Client: The target is the flagellar protein FlgN: MPGYFLSFALANEVFQPSDRLVLLKRREELYRKLLELSQRQFVESETREWDWLLDLKQKCIDELMKLDELENQWNEIHRLDYSPQELETLQNLESLLGRLLESEEATENSMNLEKQFLSKEMSQLRQQVHYSQGSKNPTPGRTKKIY

The starting antibody Fv is: VH: EVQLVQSGAEVKKPGASVKVSCKASGYTLSFLDMYWVRQAPGQGLEWIGEINTSSGSANFNEKFKSRATLTVDTSTSTAYLELSSLRSEDTAVYYCAREQPDYYWGQGTLVTVSS VL: DIQMTQSPSSLSASVGDRVTITCKASQNISKFLAWFQQKPGKAPKGLIRSANKLLSGVPSRFSGSGSGTDFTLTISSLQPEDFATYYCQQNSLSTNTFGQGTKVEIK

Here is the predicted structure of the unmutated complex.
């Protein structure tokens, strides 16, 4: 999965139907990383370690913003129902984001992820999950983040 | 003090596999990514991949994706790189490394692939 | 793959000289660039992370700058122990790429 963004950009490849699952799986990995960083930040007391953790969180956010662009490009080409594997991944994403919201609130740290970012992620994910459960004409897309 | 201690030098024939170990001490592996890098004689540094030691999820340089496996044994604080289908161009010093928040590198493991 | 191009590939300098090494990324990597020093027969040593953040124990004569695609490592007054090969590394987007290296030699 690493280097997937470069493969799409450098090879000038057209998105395949199965690429959506790859993008969703990468998002799941990034949510897991953010949760781990949030939980580590809760127990860390050293300023140097916090600065490093914040850099790692920002790296994850930057990649998530790039994934949003790639998902939008996929959606411009394809109109497909979610596969069973994609549905499972969407459910995992919703669970992880909920846990991340709880972890970020528990720390009450001024260096936490911005609540607007998390709220937008949750809203967009819930729209995708709602679409997968029977909506006829979904227009799911990722909005650009101002972060 | 953080230390990364790697297994000893290996000599292999083309087509074989090698497994290099990297034992960590002085800090926990449960959260951190472990990086693997190699350096062929007289050449620069080449990233092979990384593994999240908590989840076991690994990312690879596309060049190595089909031949490399990264694993971690958390009970022994040891990370492993396995590289299969060895070729003479795989002759290199193999390093493990990690960041927190400073960079720590193993001493390197020379793998020689010759017929 | 993100390509990293270092300049120059080698240079000769005297003790006390100001040395500048550049690294150019083929695409935007934000600030996620590290600098390493390597001496023959030794593992690399970290100098700088996140473009400009000096690592523990690294002398203050080392500094880094840049963001996006253009990055610079500066040694303000070269010391005898600074003759080595220097590498940049990007670690943006969960990929990693090293530059080809810059050898700093005694003039």
């Amino acid at each position: 999965m690493p280097g997937y963004f470069l493969s799409f950009a450098l090879a000038n490849e057209v998105f395949q139907p199965s690429d959506r699952l790859v993008l969703l799986k990468r998002r799941e990995e990034l949510y897991r990383k953010l949760l781990e960083l949030s939980q580590r930040q809760f127990v860390e007391s050293e300023t140097r370690e916090w600065d490093w953790l914040l850099d790692l969180k920002q790296k994850c956010i930057d990649e998530l913003m790039k994934l949003d662009e790639l998902e939008n490009q996929w959606n411009e080409i394809h109109r497909l129902d979610y596969s069973p594997q994609e549905l499972e991944t969407l459910q995992n994403l919703e669970s992880l984001l909920g846990r991340l919201l709880e972890s970020e609130e528990a720390t009450e740290n001024s260096m936490n992820l911005e609540k607007q970012f998390l709220s937008k992620e949750m809203s967009q994910l819930r729209q995708q999950v709602h679409y997968s459960q029977g909506s006829k004409n979904p227009t799911p897309g990722r909005t650009k983040k101002i972060y | 003090e953080v230390q990364l201690v790697q297994s000893g030098a290996e000599v292999k024939k083309p087509g074989a596999s090698v497994k290099v170990s990297c034992k960590a001490s002085g800090y926990t592996l449960s959260f951190l990514d472990m990086y693997w890098v190699r350096q062929a004689p007289g050449q620069g540094l080449e990233w092979i991949g990384e593994i999240n030691t908590s989840s076991g999820s690994a990312n690879f340089n596309e060049k190595f994706k089909s031949r490399a496996t990264l694993t971690v044994d958390t009970s022994t604080s040891t990370a492993y790189l396995e590289l299969s289908s060895l070729r003479s161009e795989d002759t290199a010093v193999y390093y493990c490394a990690r960041e927190q928040p400073d960079y720590y590198w193993g001493q390197g493991t020379l793998v020689t692939v010759s017929s | 793959d993100i390509q990293m191009t270092q300049s120059p590939s080698s240079l000769s300098a005297s003790v006390g000289d100001r040395v500048t090494i550049t690294c150019k990324a083929s695409q935007n990597i934000s600030k996620f660039l590290a600098w390493f020093q390597q001496k023959p027969g030794k593992a690399p040593k970290g100098l700088i992370r996140s473009a400009n953040k000096l690592l523990s124990g690294v002398p203050s004569r080392f500094s880094g700058s840049g963001s996006g695609t253009d990055f610079t490592l500066t040694i303000s007054s070269l010391q005898p122990e600074d003759f080595a090969t220097y590498y940049c590394q990007q670690n943006s987007l969960s990929t990693n790429t090293f530059g080809q290296g810059t050898k700093v030699e005694i003039k």

How does it sit?

Consultant: Structures here are predicted, and binding verdicts come from scoring their interfaces, not from measurement. Numbering runs sequentially along the target, heavy chain (HC) and light chain (LC).

The Fv lies across FlgN's helices. HC Phe31, Leu32, Glu99, Gln100 and Pro101 surround target Trp52. LC Lys31, Arg49 and Lys53 form salt bridges with target Asp55, the latter two also reaching Asp51, while HC Asp102 pairs with target Arg48.

Client: What happens with HC leucine 32 to phenylalanine, HC aspartate 33 to threonine and LC serine 50 to lysine?

Consultant: The design is far less likely to bind, by the model. Originally, Leu32 rests against target Trp52, Asp33 grazes target Lys33, and Ser50 hydrogen-bonds to target Asp55. The variant has no reliable placement, so its contacts are unknown.

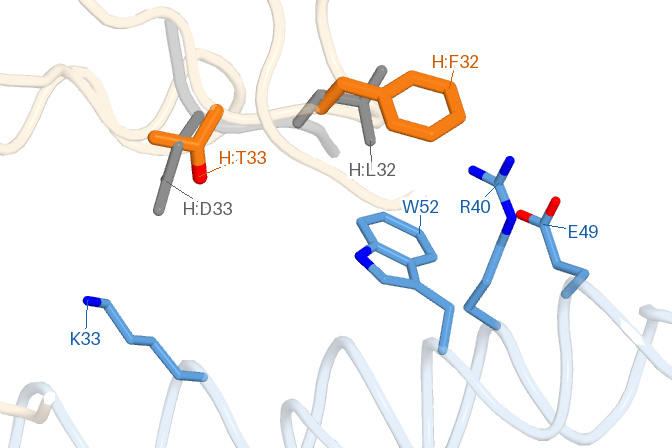
HC leucine 32 to phenylalanine and aspartate 33 to threonine, overlaid on the earlier pose near target Lys33 and Trp52, with old side chains gray, new ones orange and target residues blue. Only one of the repeated predictions is pictured each time, with dashes for its possible hydrogen bonds; the discussion ignores those that don't recur across predictions.

Client: And HC glutamine 100 to isoleucine, LC serine 50 to tryptophan and LC leucine 93 to isoleucine?

Consultant: This ranks far worse, with no dependable pose. Gln100 originally touches target Trp52, and Leu93 target Glu63. Tryptophan may crowd Ser50's polar site, though no substitution is isolated.

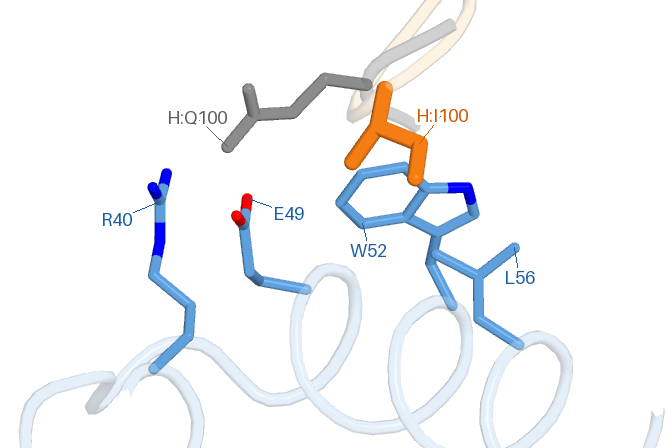
HC glutamine 100 to isoleucine, overlaid on the earlier pose near target Trp52 and Leu56.

Client: What about HC serine 54 to glutamate, glutamate 99 to aspartate and proline 101 to leucine?

Consultant: They are predicted to diminish binding sharply, leaving the pose uncertain. Ser54 donates a hydrogen bond to target Glu36, which glutamate could repel. The other substitutions disturb residues lining target Trp52.

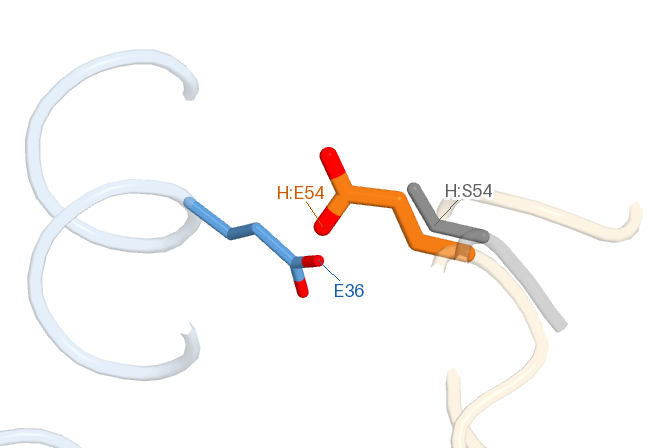
HC serine 54 to glutamate, overlaid on the earlier pose near target Glu36.

Client: Take HC aspartate 102 to phenylalanine, LC arginine 49 to histidine and LC asparagine 91 to tyrosine.

Consultant: The modelled interface deteriorates greatly, and no convincing pose emerges. The charges pairing with target Arg48, Asp51 and Asp55 are removed, a plausible cause. Asn91's backbone hydrogen bond to target Lys59 may also be disturbed.

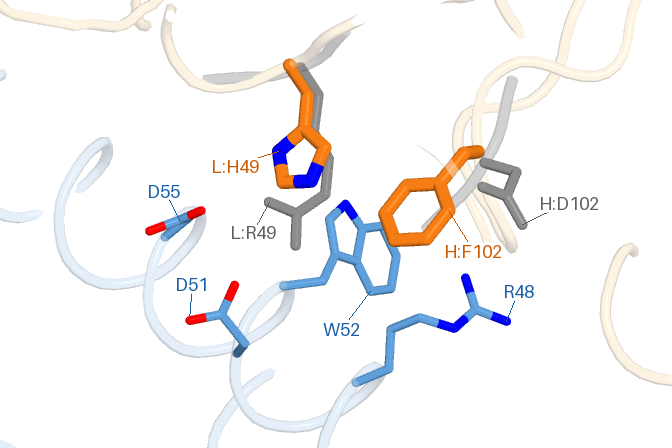
LC arginine 49 to histidine and HC aspartate 102 to phenylalanine, overlaid on the earlier pose near target Arg48, Asp51 and Asp55.

Client: How does the round with HC leucine 32 to serine, HC serine 57 to histidine and LC serine 50 to arginine fare?

Consultant: It is expected to reduce affinity greatly, with placement unresolved. Serine offers target Trp52 less nonpolar surface, while the serines hydrogen-bonding to target Glu29 and Asp55 give way to bulkier residues that may fit poorly.

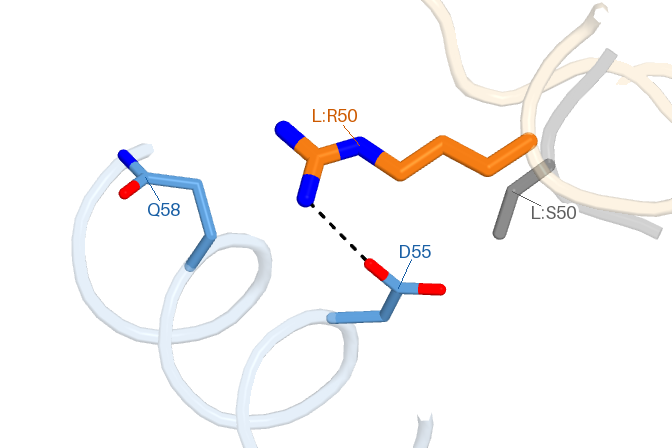
LC serine 50 to arginine, with target Asp55 and Gln58.

Client: And HC phenylalanine 31 to arginine, LC serine 50 to asparagine and LC lysine 53 to threonine?

Consultant: The design ranks far worse and lacks a trustworthy pose. Phe31 lies against target Glu36, Leu37, Arg40 and Trp52, where arginine could meet a like charge. Threonine cannot reproduce Lys53's salt bridges.

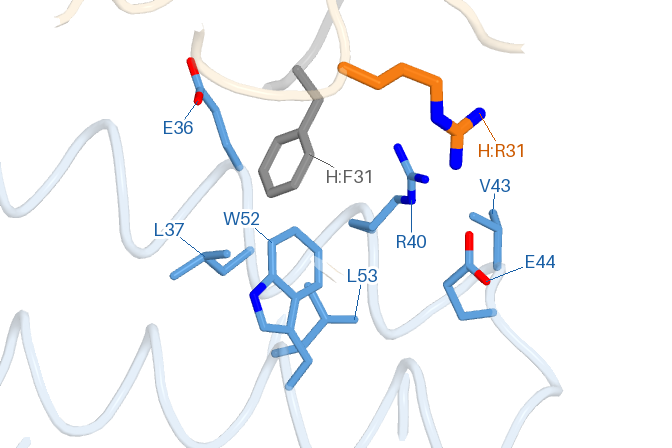
HC phenylalanine 31 to arginine, overlaid on the earlier pose near target Leu37, Arg40 and Trp52.

Client: What of HC phenylalanine 31 to glutamate, LC serine 56 to tyrosine and LC asparagine 91 to glutamine?

Consultant: Binding becomes much less likely, by the model, and the pose is again unclear. HC position 31 may suit neither charge, though changing Ser56 and Asn91 also risks hydrogen bonds to target Arg48 and Lys59.

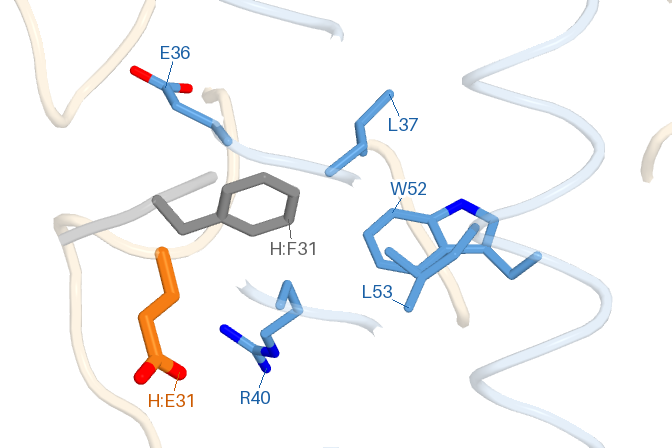
HC phenylalanine 31 to glutamate, overlaid on the earlier pose near target Glu36, Arg40 and Trp52.

Client: Consider HC glutamate 99 to glycine, LC arginine 49 to lysine and LC serine 50 to arginine.

Consultant: These are predicted to diminish binding severely, without a settled pose. Glycine removes a side chain touching target Trp52. Lysine keeps Arg49's charge but lacks its flat, branched tip, which may matter beside target Asp51 and Asp55. The starting design remains the best so far.

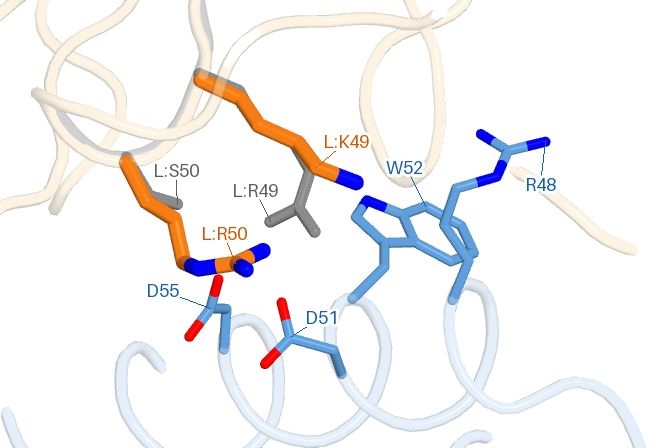
LC arginine 49 to lysine and serine 50 to arginine, overlaid on the earlier pose near target Asp51, Trp52 and Asp55.

Client: How about HC phenylalanine 31 to leucine, HC leucine 32 to tyrosine and LC phenylalanine 32 to tryptophan?

Consultant: The modelled interface improves, making this the best design so far. HC Tyr32 keeps contact with target Trp52 and adds a hydrogen bond to Glu49. LC Trp32 still covers target Asp55, Gln58 and Lys59, and now hydrogen-bonds to Asp62. Both rings offer a donor to a nearby acid, which probably helps.

HC Leu31 gives up Phe31's broad contact, resting on target Arg40 with a backbone hydrogen bond. The pose shifts: HC Ser54 loses its bond to target Glu36, while LC Leu93 reaches target Lys59 and Cys60. All three substitutions carry forward.

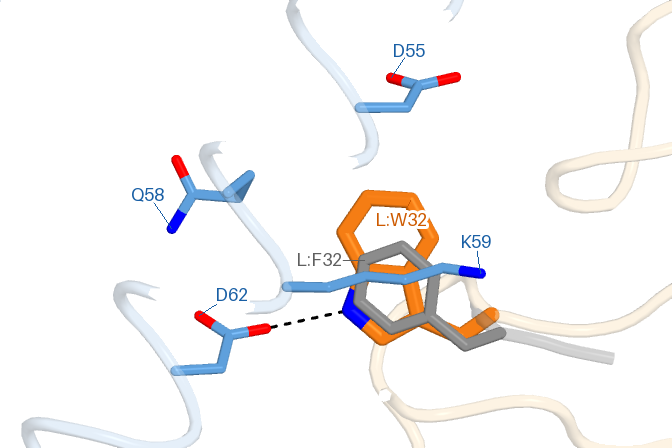
LC phenylalanine 32 to tryptophan, with target Asp55, Gln58, Lys59 and Asp62.

Client: From there, what about HC aspartate 33 to tryptophan, HC glutamine 100 to serine and LC serine 50 to asparagine?

Consultant: This ranks far worse. Ser100 and Asn50 preserve the hydrogen bonds to target Trp52 and Asp55. However, HC Trp33 merely leans on target Lys33, where Asp33 forms a salt bridge after the pose shift. LC Lys53 also loses its bridges to target Asp51 and Asp55, and LC Arg49 leaves target Trp52. Lost charge pairing is a likely explanation.

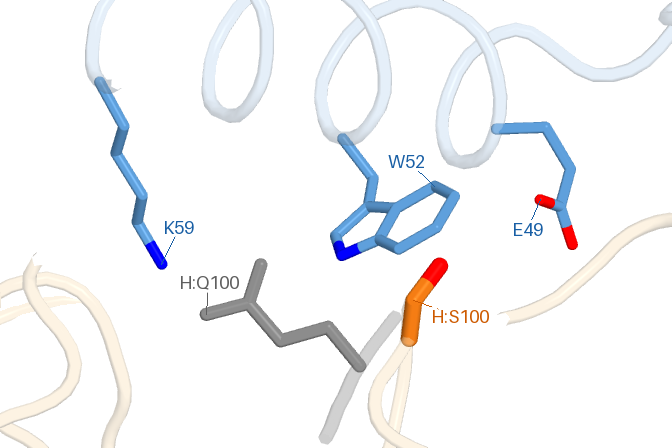
HC glutamine 100 to serine, with target Glu49, Trp52 and Lys59.

Client: And HC serine 57 to valine, glutamate 99 to aspartate and glutamine 100 to glycine?

Consultant: They are expected to enhance affinity, and carry forward into the new best design so far. Asp99 sits against target Trp52, which Glu99 only brushes in the preceding design. Gly100 hydrogen-bonds to Trp52 through its backbone, and HC Pro101 gains contact and a backbone hydrogen bond with target Arg48. Val57 gives up the hydrogen bond to target Glu29.

Smaller side chains may let the loop settle closer. Asp99 also appears in an earlier round that ranks far worse, so context seems to matter.

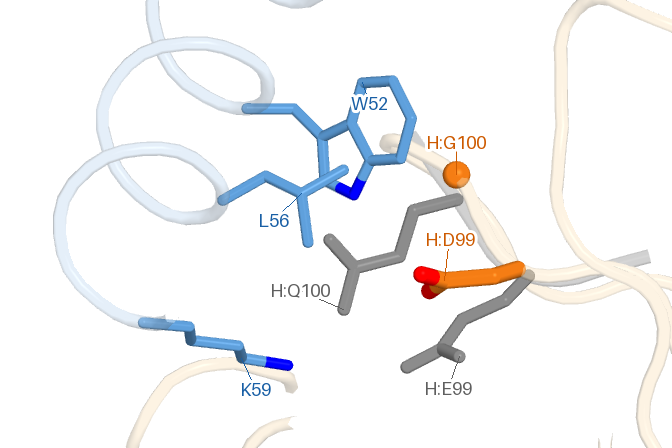
HC glutamine 100 to glycine and glutamate 99 to aspartate, with target Trp52, Leu56 and Lys59.

Client: What comes of HC serine 54 to glycine, HC valine 57 to serine and LC tryptophan 32 to tyrosine?

Consultant: The design is less likely to bind, by the model. Gly54 loses a faint contact with target Glu36, and Ser57 does not recover the bond to target Glu29. Tyr32 hydrogen-bonds to target Asp62 and the Lys59 backbone but no longer covers Asp55 or Gln58, and LC Leu93 leaves target Glu63. Broad coverage may matter more than added hydrogen bonding.

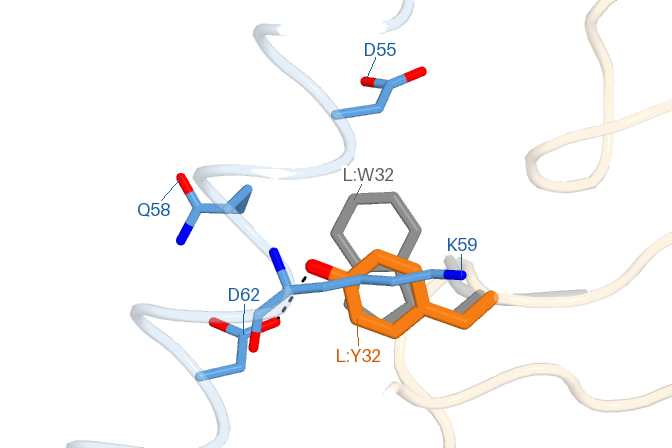
LC tryptophan 32 to tyrosine, with target Asp55, Gln58, Lys59 and Asp62.

Client: And HC tyrosine 32 to histidine, glycine 100 to arginine and aspartate 102 to glutamate?

Consultant: The modelled interface deteriorates. Glu102 retains the bridge to target Arg48, but His32 loses Tyr32's hold on target Glu49 and Trp52. Arg100 pairs with Glu49 yet approaches the like-charged target Arg40. The backbone bonds from HC positions 100 and 101 disappear, suggesting that bulk displaces the loop.

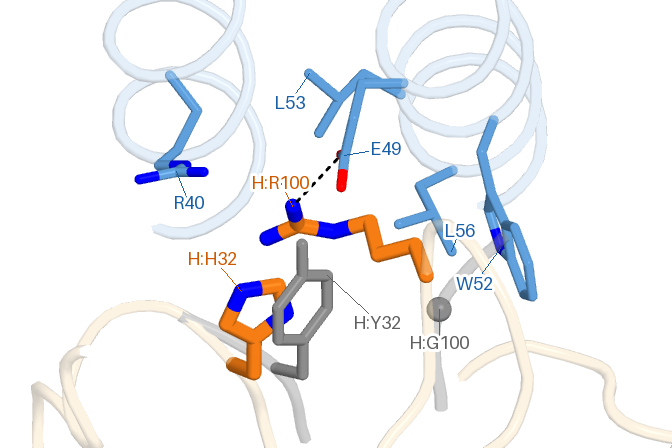
HC glycine 100 to arginine and tyrosine 32 to histidine, with target Arg40, Glu49 and Trp52.

Client: What about HC asparagine 52 to threonine, HC aspartate 99 to alanine and LC leucine 93 to tryptophan?

Consultant: These are predicted to diminish binding. Thr52 drops Asn52's marginal contacts. Ala99 still touches target Trp52, but HC Tyr32 loses its contact there and HC Gly100 its backbone bond. Trp93 keeps target Glu63 and reaches Leu6, abandoning Lys33, Lys59 and Cys60, so leucine probably fits better.

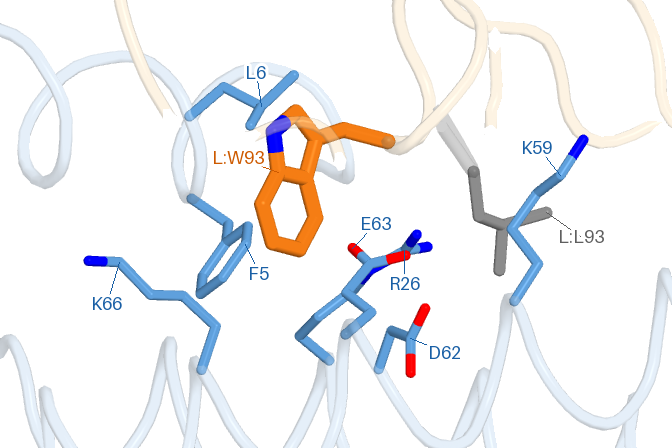
LC leucine 93 to tryptophan, with target Leu6, Lys59 and Glu63.

Client: Which design is best overall?

Consultant: The one carrying HC Leu31, Tyr32, Val57, Asp99 and Gly100 with LC Trp32. It ranks far better than the start, with a confidently predicted interface.

Its sequence is: VH: EVQLVQSGAEVKKPGASVKVSCKASGYTLSLYDMYWVRQAPGQGLEWIGEINTSSGVANFNEKFKSRATLTVDTSTSTAYLELSSLRSEDTAVYYCARDGPDYYWGQGTLVTVSS VL: DIQMTQSPSSLSASVGDRVTITCKASQNISKWLAWFQQKPGKAPKGLIRSANKLLSGVPSRFSGSGSGTDFTLTISSLQPEDFATYYCQQNSLSTNTFGQGTKVEIK

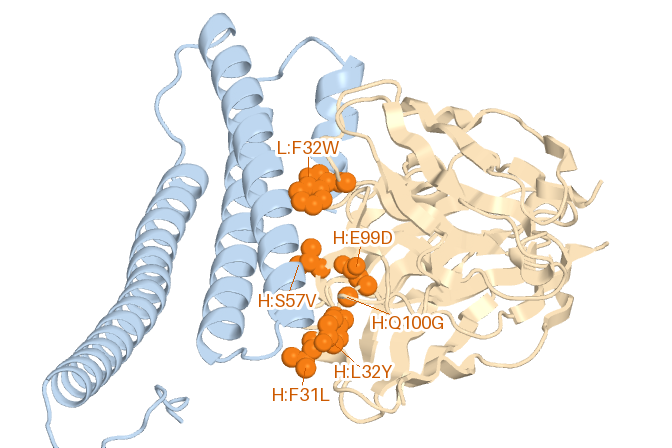
The final complex, with FlgN pale blue, the binder pale orange and substituted side chains as orange spheres.

Client: What does FlgN want from a binder?

Consultant: The predictions favor enclosing target Trp52 with HC Tyr32 and a compact Asp99, Gly100 and Pro101 loop. They favor hydrogen-bonding aromatics at position 32 of both chains, reaching target Glu49 and Asp62, and medium-sized nonpolar residues at HC 31 and LC 93. Charges should complement the target: LC Lys31, Arg49 and Lys53 at its Asp51 and Asp55 patch, HC Asp33 at its Lys33, and HC Asp102 at its Arg48.

They disfavor charge at HC 31, bulk at HC 100, losing those salt bridges, and enlarging LC Ser50, whose every replacement accompanies a large predicted decline. Since substitutions always come in groups, each preference remains an inference.